An arginine on one strand of the small ribosomal subunit protein bS6, from Eubacteriales, lends a positive charge to a site lined with tyrosines, leucines and valines. This protein is the target, and the binder is a nanobody.

Target sequence: MANQYQLITVLNPANGEEAVNSLIESIKSKIESGATIDALDNLGTKHLAYEINDQREGLYLKVVYTADSEFPKEIERVLNITDGVLRYLTVRVSE

Starting nanobody: QVQLQESGGGSVQAGGSLRLSCVASGSSDIVLETDWYRQAPGKQRELVAGIFMSGDTKYGDFVKGRFTISRDNAKNTVYLQMDSLKPEDTAVYYCAAEYLSRSNTFYDYWGHGTQVTVSS

Folding the sequences together gives this model.
Amino acid sequence: MANQYQLITVLNPANGEEAVNSLIESIKSKIESGATIDALDNLGTKHLAYEINDQREGLYLKVVYTADSEFPKEIERVLNITDGVLRYLTVRVSE
Amino acid sequence: QVQLQESGGGSVQAGGSLRLSCVASGSSDIVLETDWYRQAPGKQRELVAGIFMSGDTKYGDFVKGRFTISRDNAKNTVYLQMDSLKPEDTAVYYCAAEYLSRSNTFYDYWGHGTQVTVSS
């Protein structure tokens, strides 16, 4: 059955605005291939307390989506191999 | 209402161990990061360790190797295992967490601190 999930990703902004926007669209497209996006929010760039892969900043993207319970694993596998994705977390919405 | 409660502090002899706990309650907001800081009298507050939403960890240079941060999501608890304690580790240890609210606002919350005293 379908459930709602919140995906928080931290993206590398170092290659510039066009590159990070292209990455956001790529992530959006990959999620849409197996899910319905309920909300997509660019939360902006935050200074990181320490470096991740020599980066001192990360762009936080929040995607709320609805999908079958198998899909979060699939999208996380894709994120693991996507250049520019520094970190991510999926949380199931309990309601 | 977010609340962070530290526990596990106390007095130990040099070379001993303590395990600090930070229990979070009062919110279903997303925890992006939980950190331990310490402050000795007359000194600046300094980062001891942190654990990110992804599970990745970080450590202050001076404590790397002796302390271990970990998390139990079922109990909403973050731990700091402190081994090989030295008198210079004497300080008040604070738990702090960064949150993302349902309205997409980032905010921090700090506990009240727990005293660790290491005697020679």

All structures and binding changes here come from computation, not experiment. Each trial mutates the template, the best nanobody so far. Numbering is sequential along each chain rather than by an antibody scheme.

## Trial 1: positions 56 and 102

Problem: Tighter or looser binding after aspartate 56 to threonine and arginine 102 to lysine?

Solution: Much looser, in the prediction, with no reliable binding pose. The binder's Asp56, in CDR2, forms a salt bridge with the target's Arg87 that neutral threonine cannot replace. Arg102, in CDR3, only grazes the target's Lys62, so the lost charge is the likelier cause.

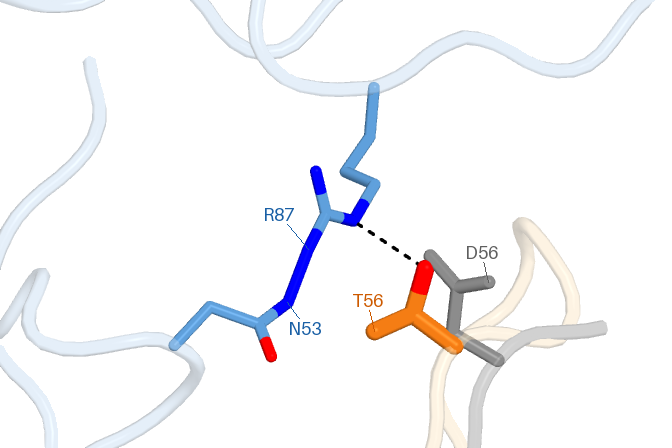
Aspartate 56 to threonine, with the old side chain gray, the new one orange and the target's Asn53 and Arg87 blue. Dashes in these pictures mark polar contacts in a single prediction; the description keeps to bonds found in a majority of the models.

## Trial 2: position 58

Problem: With lysine 58 to glycine, is binding tightened or loosened?

Solution: Greatly tightened, by the look of the model, and this becomes the template. Lysine in CDR2 rests on the target's Tyr50, which glycine hardly reaches. The binder's Glu33 replaces Asp56 in bridging to the target's Arg87, while its Ile30 and framework Leu47 gain the target's Val91 and Ala49, respectively. Removing the side chain may let the nanobody seat better.

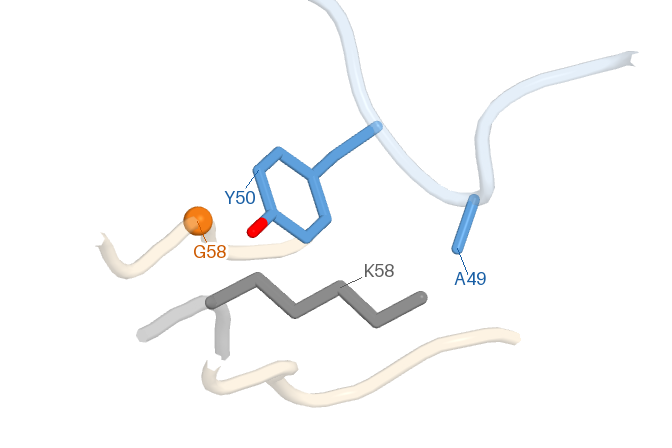
Lysine 58 to glycine, beside the target's Ala49 and Tyr50.

## Trial 3: positions 35 and 58

Problem: Does pairing aspartate 35 to asparagine with glycine 58 to aspartate improve binding?

Solution: No, predicted binding worsens, and the template stays. Position 35, in CDR1, trades a faint touch on the target's Ala49 for a hydrogen bond to Tyr50, against which the new Asp58 also packs. The binder's Glu33 loses Tyr50 and Arg87, though Asp56 regains its bridge. The additions apparently fail to repay the rearrangement.

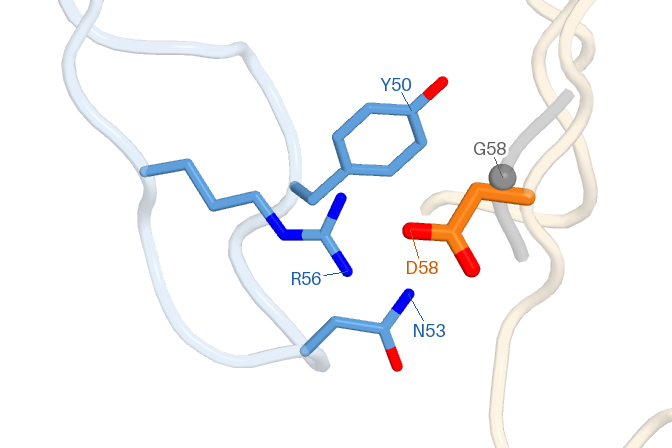
Glycine 58 to aspartate, near the target's Tyr50, Asn53 and Arg56.

## Trial 4: positions 33 and 58

Problem: Tighter or looser after glutamate 33 to leucine and glycine 58 to phenylalanine?

Solution: Far looser, as computed, and the complex has no dependable arrangement. The binder's Glu33, in CDR1, lies against the target's Tyr50 and pairs with Arg87. Leucine removes that charge while phenylalanine adds bulk near Tyr50, and either could be responsible.

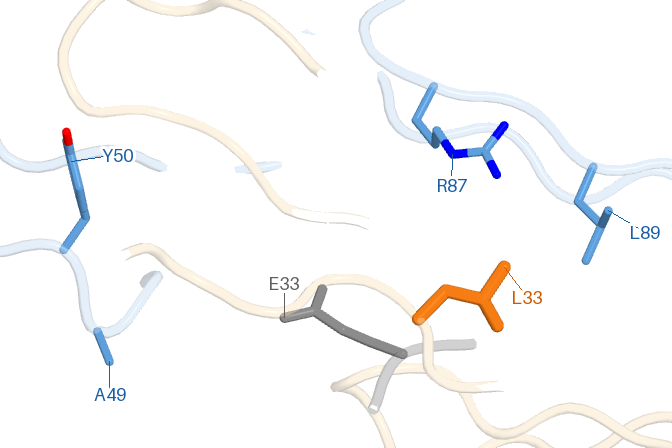
Glutamate 33 to leucine, among the target's Ala49, Tyr50, Arg87 and Leu89.

## Trial 5: position 58

Problem: Is binding tightened or loosened by glycine 58 to leucine?

Solution: Sharply loosened, the model suggests. Leucine packs against the target's Tyr50, and the binder's Phe52 moves from the target's Tyr88 toward Tyr50 and Ile52. The binder's Glu33 bridge and Leu47 contact vanish. Since this mutation comes alone, it supports the idea that a side chain here obstructs the better fit.

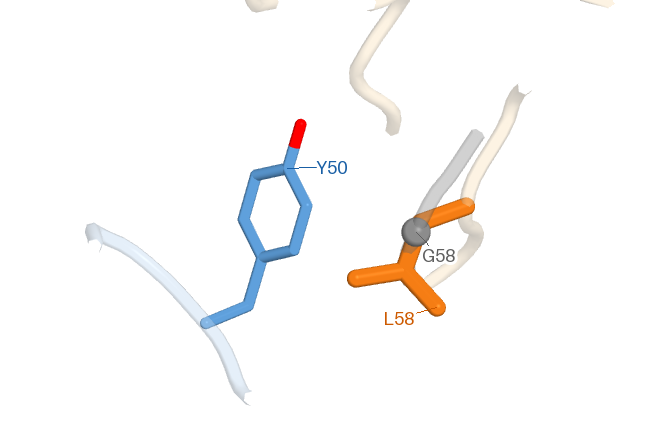
Glycine 58 to leucine, next to the target's Tyr50.

## Trial 6: positions 56 and 58

Problem: Do aspartate 56 to valine and glycine 58 to threonine improve binding?

Solution: No, they make predicted binding much worse. Valine and threonine press on the target's Arg87 and Tyr50, respectively, where their predecessors only brush the surface. Yet the binder contacts gained with glycine, through Ile30, Glu33 and Leu47, disappear. Crowding at 58 is plausible, though valine may contribute.

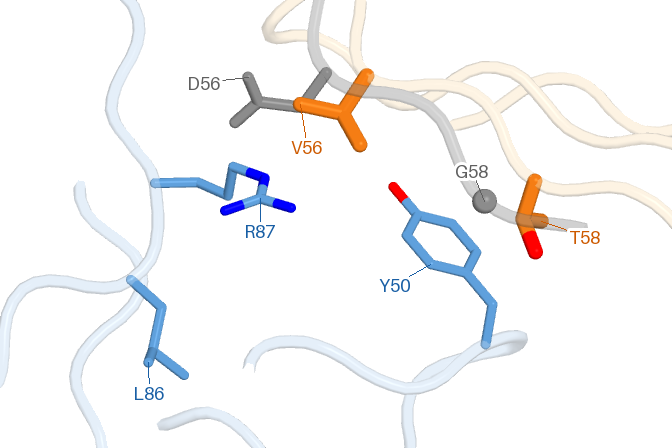
Aspartate 56 to valine and glycine 58 to threonine, with the target's Tyr50, Leu86 and Arg87.

## Trial 7: positions 98 and 104

Problem: Tighter or looser after glutamate 98 to aspartate and asparagine 104 to alanine?

Solution: Much looser, by prediction. In CDR3, Glu98 forms a salt bridge with the target's Lys46, which the shorter aspartate scarcely reaches. Asn104 hydrogen bonds to the target's Asp41 and Lys62 and leans on Leu43, whereas alanine merely skims Leu43. The binder's Ser54 also loses a hydrogen bond. These losses probably add up, but their shares are unknown.

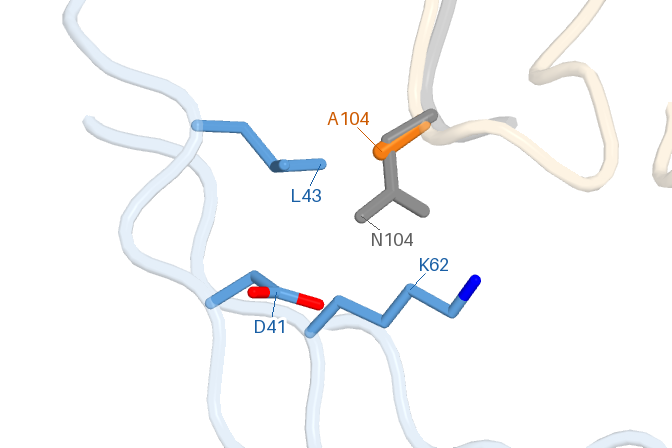
Asparagine 104 to alanine, facing the target's Asp41, Leu43 and Lys62.

## Trial 8: position 30

Problem: With isoleucine 30 to threonine, is binding tightened or loosened?

Solution: Seemingly neither, in the model, so isoleucine stays. This CDR1 residue packs against the target's Gln6 and Val91, while threonine instead hydrogen bonds to Gln6. The polar gain may offset the lost packing.

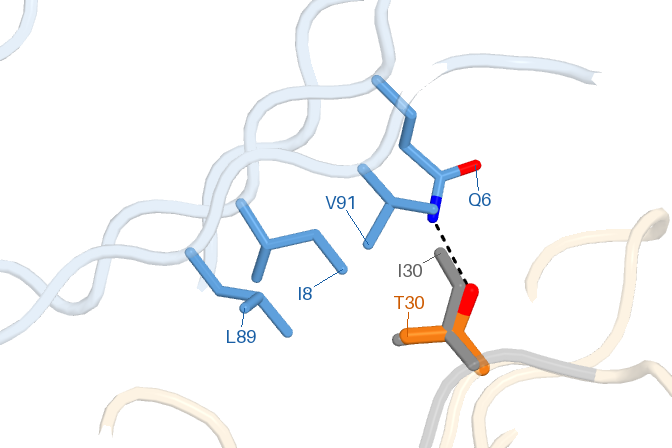
Isoleucine 30 to threonine, near the target's Gln6, Ile8, Leu89 and Val91.

## Trial 9: positions 30 and 106

Problem: Does combining isoleucine 30 to glutamine with phenylalanine 106 to alanine improve binding?

Solution: No, computed binding is far worse, and the nanobody's placement becomes uncertain. Phe106, in CDR3, covers the target's Leu43, Lys46 and Tyr60, an area too broad for alanine. Since position 30 tolerates polar threonine, the missing ring is the stronger suspect, although glutamine is untested alone.

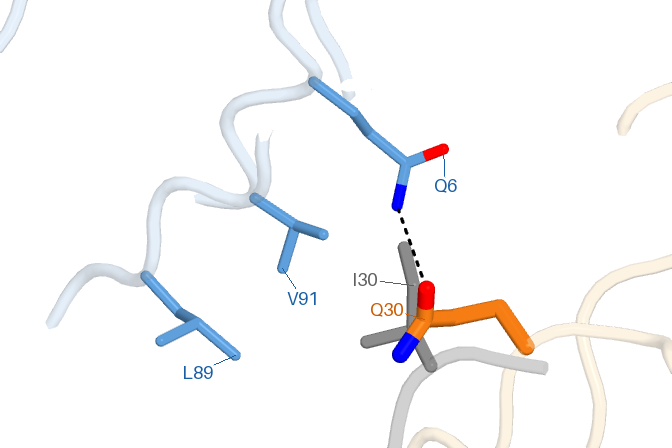
Isoleucine 30 to glutamine, beside the target's Gln6, Leu89 and Val91.

## Trial 10: position 98

Problem: Tighter or looser after glutamate 98 to tryptophan?

Solution: Far looser, the prediction says. Tryptophan gives up the salt bridge to the target's Lys46 and finds no lasting contact. Elsewhere, the binder's Glu33 loses the target's Arg87, and its Phe52 loses Tyr88 and Leu89, despite some new packing on Ile8 and Tyr60. Lost charge and added bulk may both unsettle the interface.

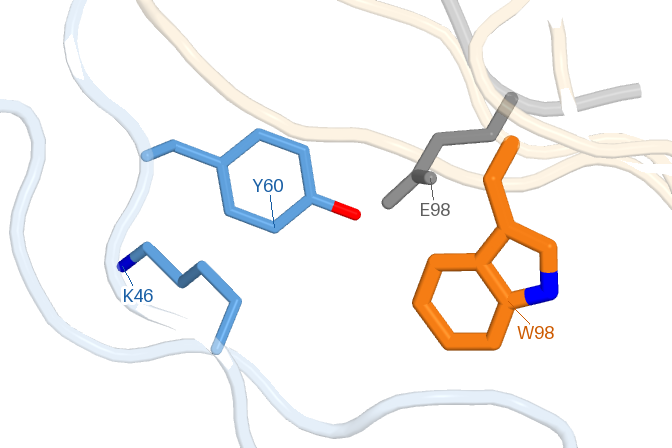
Glutamate 98 to tryptophan, with the target's Lys46 and Tyr60.

## Trial 11: positions 32 and 54

Problem: With leucine 32 to methionine and serine 54 to glycine, is binding tightened or loosened?

Solution: Tightened, by the look of the model, and both enter the template. Flexible methionine in CDR1 keeps the target's Ile8 and adds Tyr60. Glycine in CDR2 forfeits serine's hydrogen bond to the backbone of the target's Tyr88. Meanwhile the binder's Asp56 gains a bridge to Arg87 and a backbone hydrogen bond to Tyr50, from which Glu33 lifts. Glycine may let the loop resettle, but neither mutation is isolated.

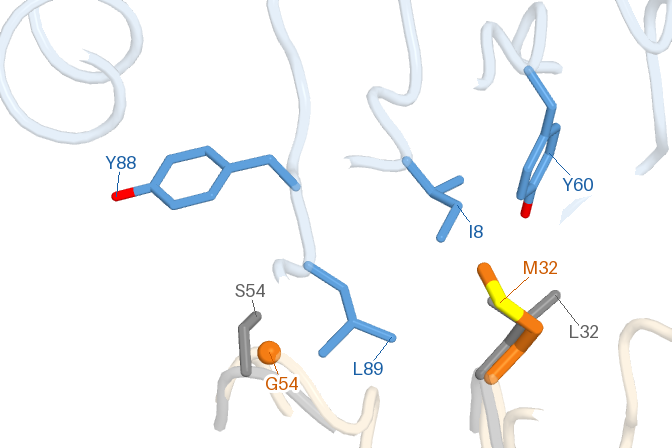
Leucine 32 to methionine and serine 54 to glycine, with the target's Ile8, Tyr60, Tyr88 and Leu89.

## Trial 12: position 52

Problem: Does phenylalanine 52 to tyrosine improve binding?

Solution: No, it makes predicted binding worse. The binder's Phe52, in CDR2, nestles among the target's Val10, Arg87, Tyr88 and Leu89. Tyrosine loses Val10, suggesting that its hydroxyl fits poorly in this largely nonpolar spot.

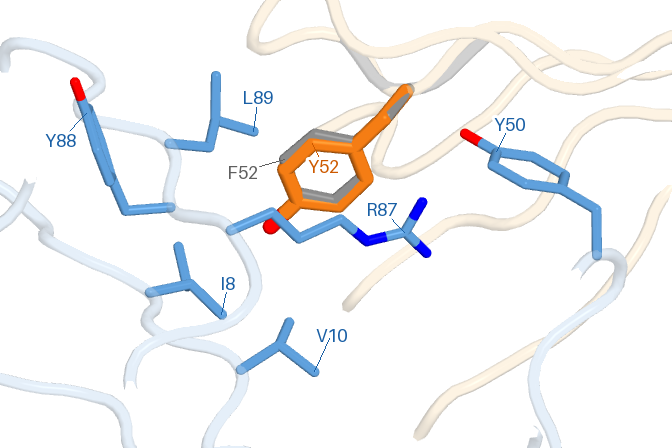
Phenylalanine 52 to tyrosine, amid the target's Val10, Arg87, Tyr88 and Leu89.

## Trial 13: position 102

Problem: Tighter or looser after arginine 102 to glutamate?

Solution: Neither, really, as modelled, and the template keeps arginine. Neither side chain holds a steady contact with the target, which probably explains why reversing this CDR3 charge matters so little.

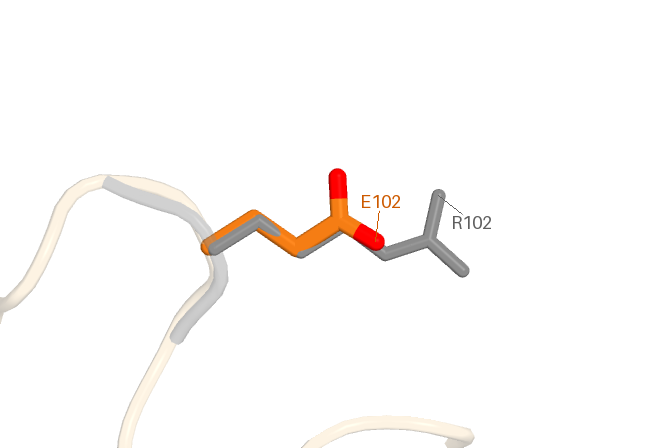
Arginine 102 to glutamate, with no target residue close enough to draw.

## Trial 14: positions 30 and 104

Problem: Is binding tightened or loosened by isoleucine 30 to phenylalanine and asparagine 104 to isoleucine?

Solution: Greatly loosened, the computation suggests, leaving no trustworthy pose. Isoleucine cannot make Asn104's hydrogen bonds to the target's Asp41 and Lys62. Phenylalanine might also crowd the target's Gln6 and Val91, where Ile30 sits, so the cause remains open.

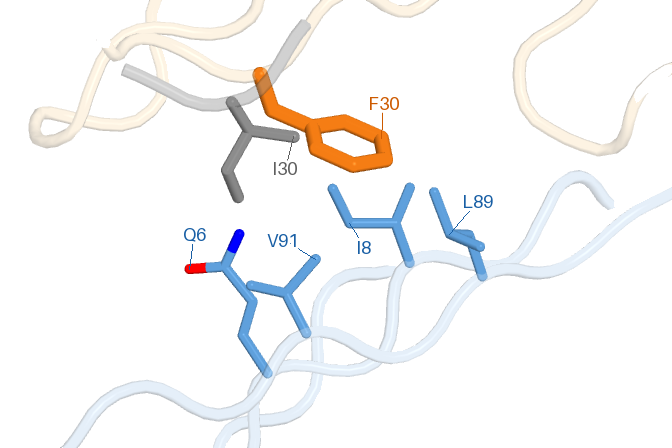
Isoleucine 30 to phenylalanine, near the target's Gln6, Ile8, Leu89 and Val91.

## Trial 15: positions 31 and 32

Problem: Do valine 31 to leucine and methionine 32 to leucine improve binding?

Solution: Yes, by prediction, and both are carried into the template. Position 31, in CDR1, only grazes the target's Leu89 either way. The restored Leu32 keeps the target's Ile8 but drops Tyr60, and the binder's Leu100 loses Ile8. These contacts do not explain the gain.

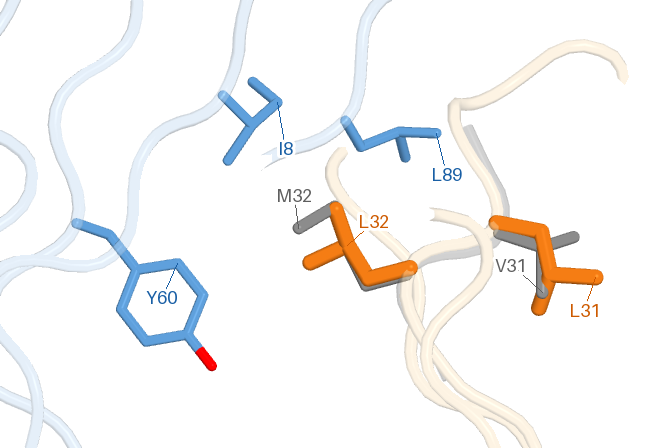
Valine 31 to leucine and methionine 32 to leucine, with the target's Ile8, Tyr60 and Leu89.

## Trial 16: position 32

Problem: Tighter or looser after leucine 32 to phenylalanine?

Solution: Looser, in the model, so leucine stays. Phenylalanine leaves the target's Ile8 and just brushes Leu89, while the binder's Phe52 loses the target's Val10. A rigid ring seems to fit less well than leucine or methionine.

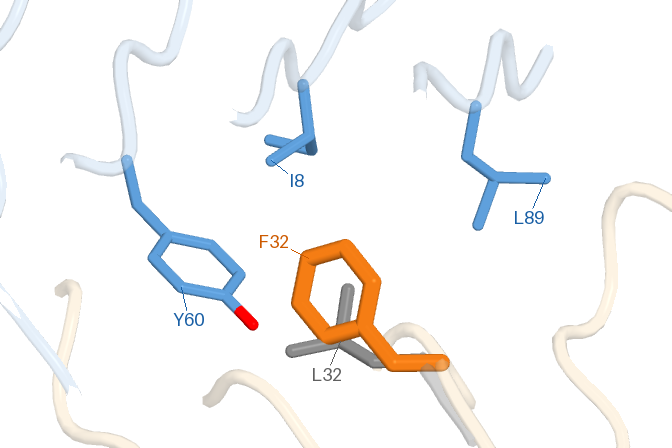
Leucine 32 to phenylalanine, beside the target's Ile8, Tyr60 and Leu89.

## Trial 17: position 30

Problem: With isoleucine 30 to methionine, is binding tightened or loosened?

Solution: Seemingly neither, as predicted, and the template is unchanged. Isoleucine now rests only on the target's Gln6, while methionine also reaches Ile8, Leu89 and Val91. However, the binder's Leu32 loses Ile8, so the neighbors may simply be trading surface.

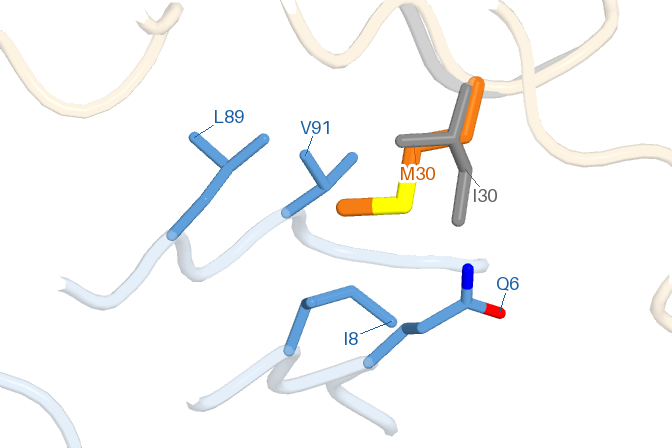
Isoleucine 30 to methionine, among the target's Gln6, Ile8, Leu89 and Val91.

## Trial 18: positions 98 and 100

Problem: Do glutamate 98 to asparagine and leucine 100 to tyrosine improve binding?

Solution: No, predicted binding is much worse, with no convincing docked structure. Asparagine lacks the charge to pair with the target's Lys46, and tyrosine adds bulk where the binder's Leu100, in CDR3, meets the target's Leu43. Either or both could be at fault.

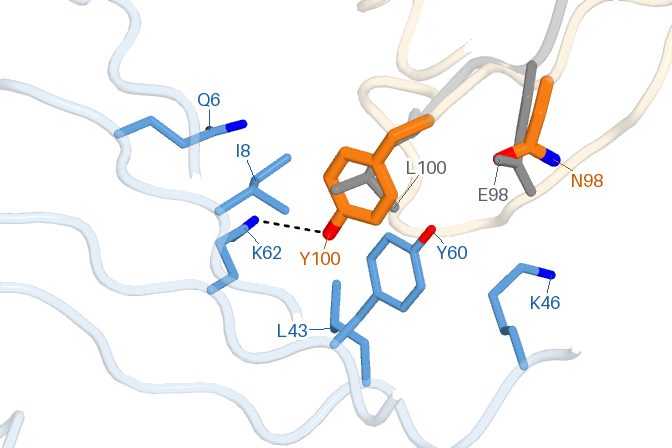
Glutamate 98 to asparagine and leucine 100 to tyrosine, with the target's Leu43, Lys46, Tyr60 and Lys62.

## The final design

The best design comes from trial 15 and carries valine 31 to leucine, serine 54 to glycine and lysine 58 to glycine. It has a confidently modelled interface and is predicted to bind far better than the start.

Final nanobody: QVQLQESGGGSVQAGGSLRLSCVASGSSDILLETDWYRQAPGKQRELVAGIFMGGDTGYGDFVKGRFTISRDNAKNTVYLQMDSLKPEDTAVYYCAAEYLSRSNTFYDYWGHGTQVTVSS

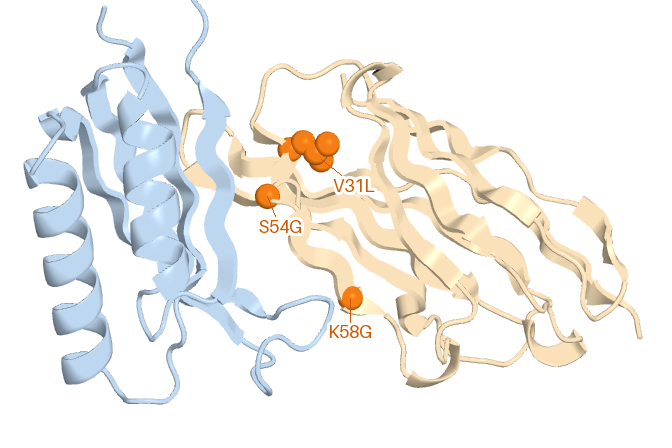
The final complex, with the target pale blue, the binder pale orange and side chains that differ from the start as orange spheres.

## What the target wants

The predictions favor acidic partners for the target's basic residues: Glu33 and Asp56 for Arg87, and Glu98 for Lys46. The binder's Asn104 adds hydrogen bonds to the target's Asp41 and Lys62, though it is never mutated alone.

Nonpolar packing comes from the binder's Phe52 against the target's Val10 and Arg87 through Leu89, its Leu32 against Ile8, its Leu47 against Ala49 and Tyr50, and its Leu100 and Phe106 around Leu43. Glycine is favored at binder position 58, and Gly54 and Leu31 each arrive in a beneficial pair. Position 30 accepts threonine or methionine, and 102 tolerates either charge.

The predictions discourage a side chain at 58, tyrosine at 52, phenylalanine at 32 and replacing Glu98. Beside the target's Tyr50, they favor leaving room over adding contact.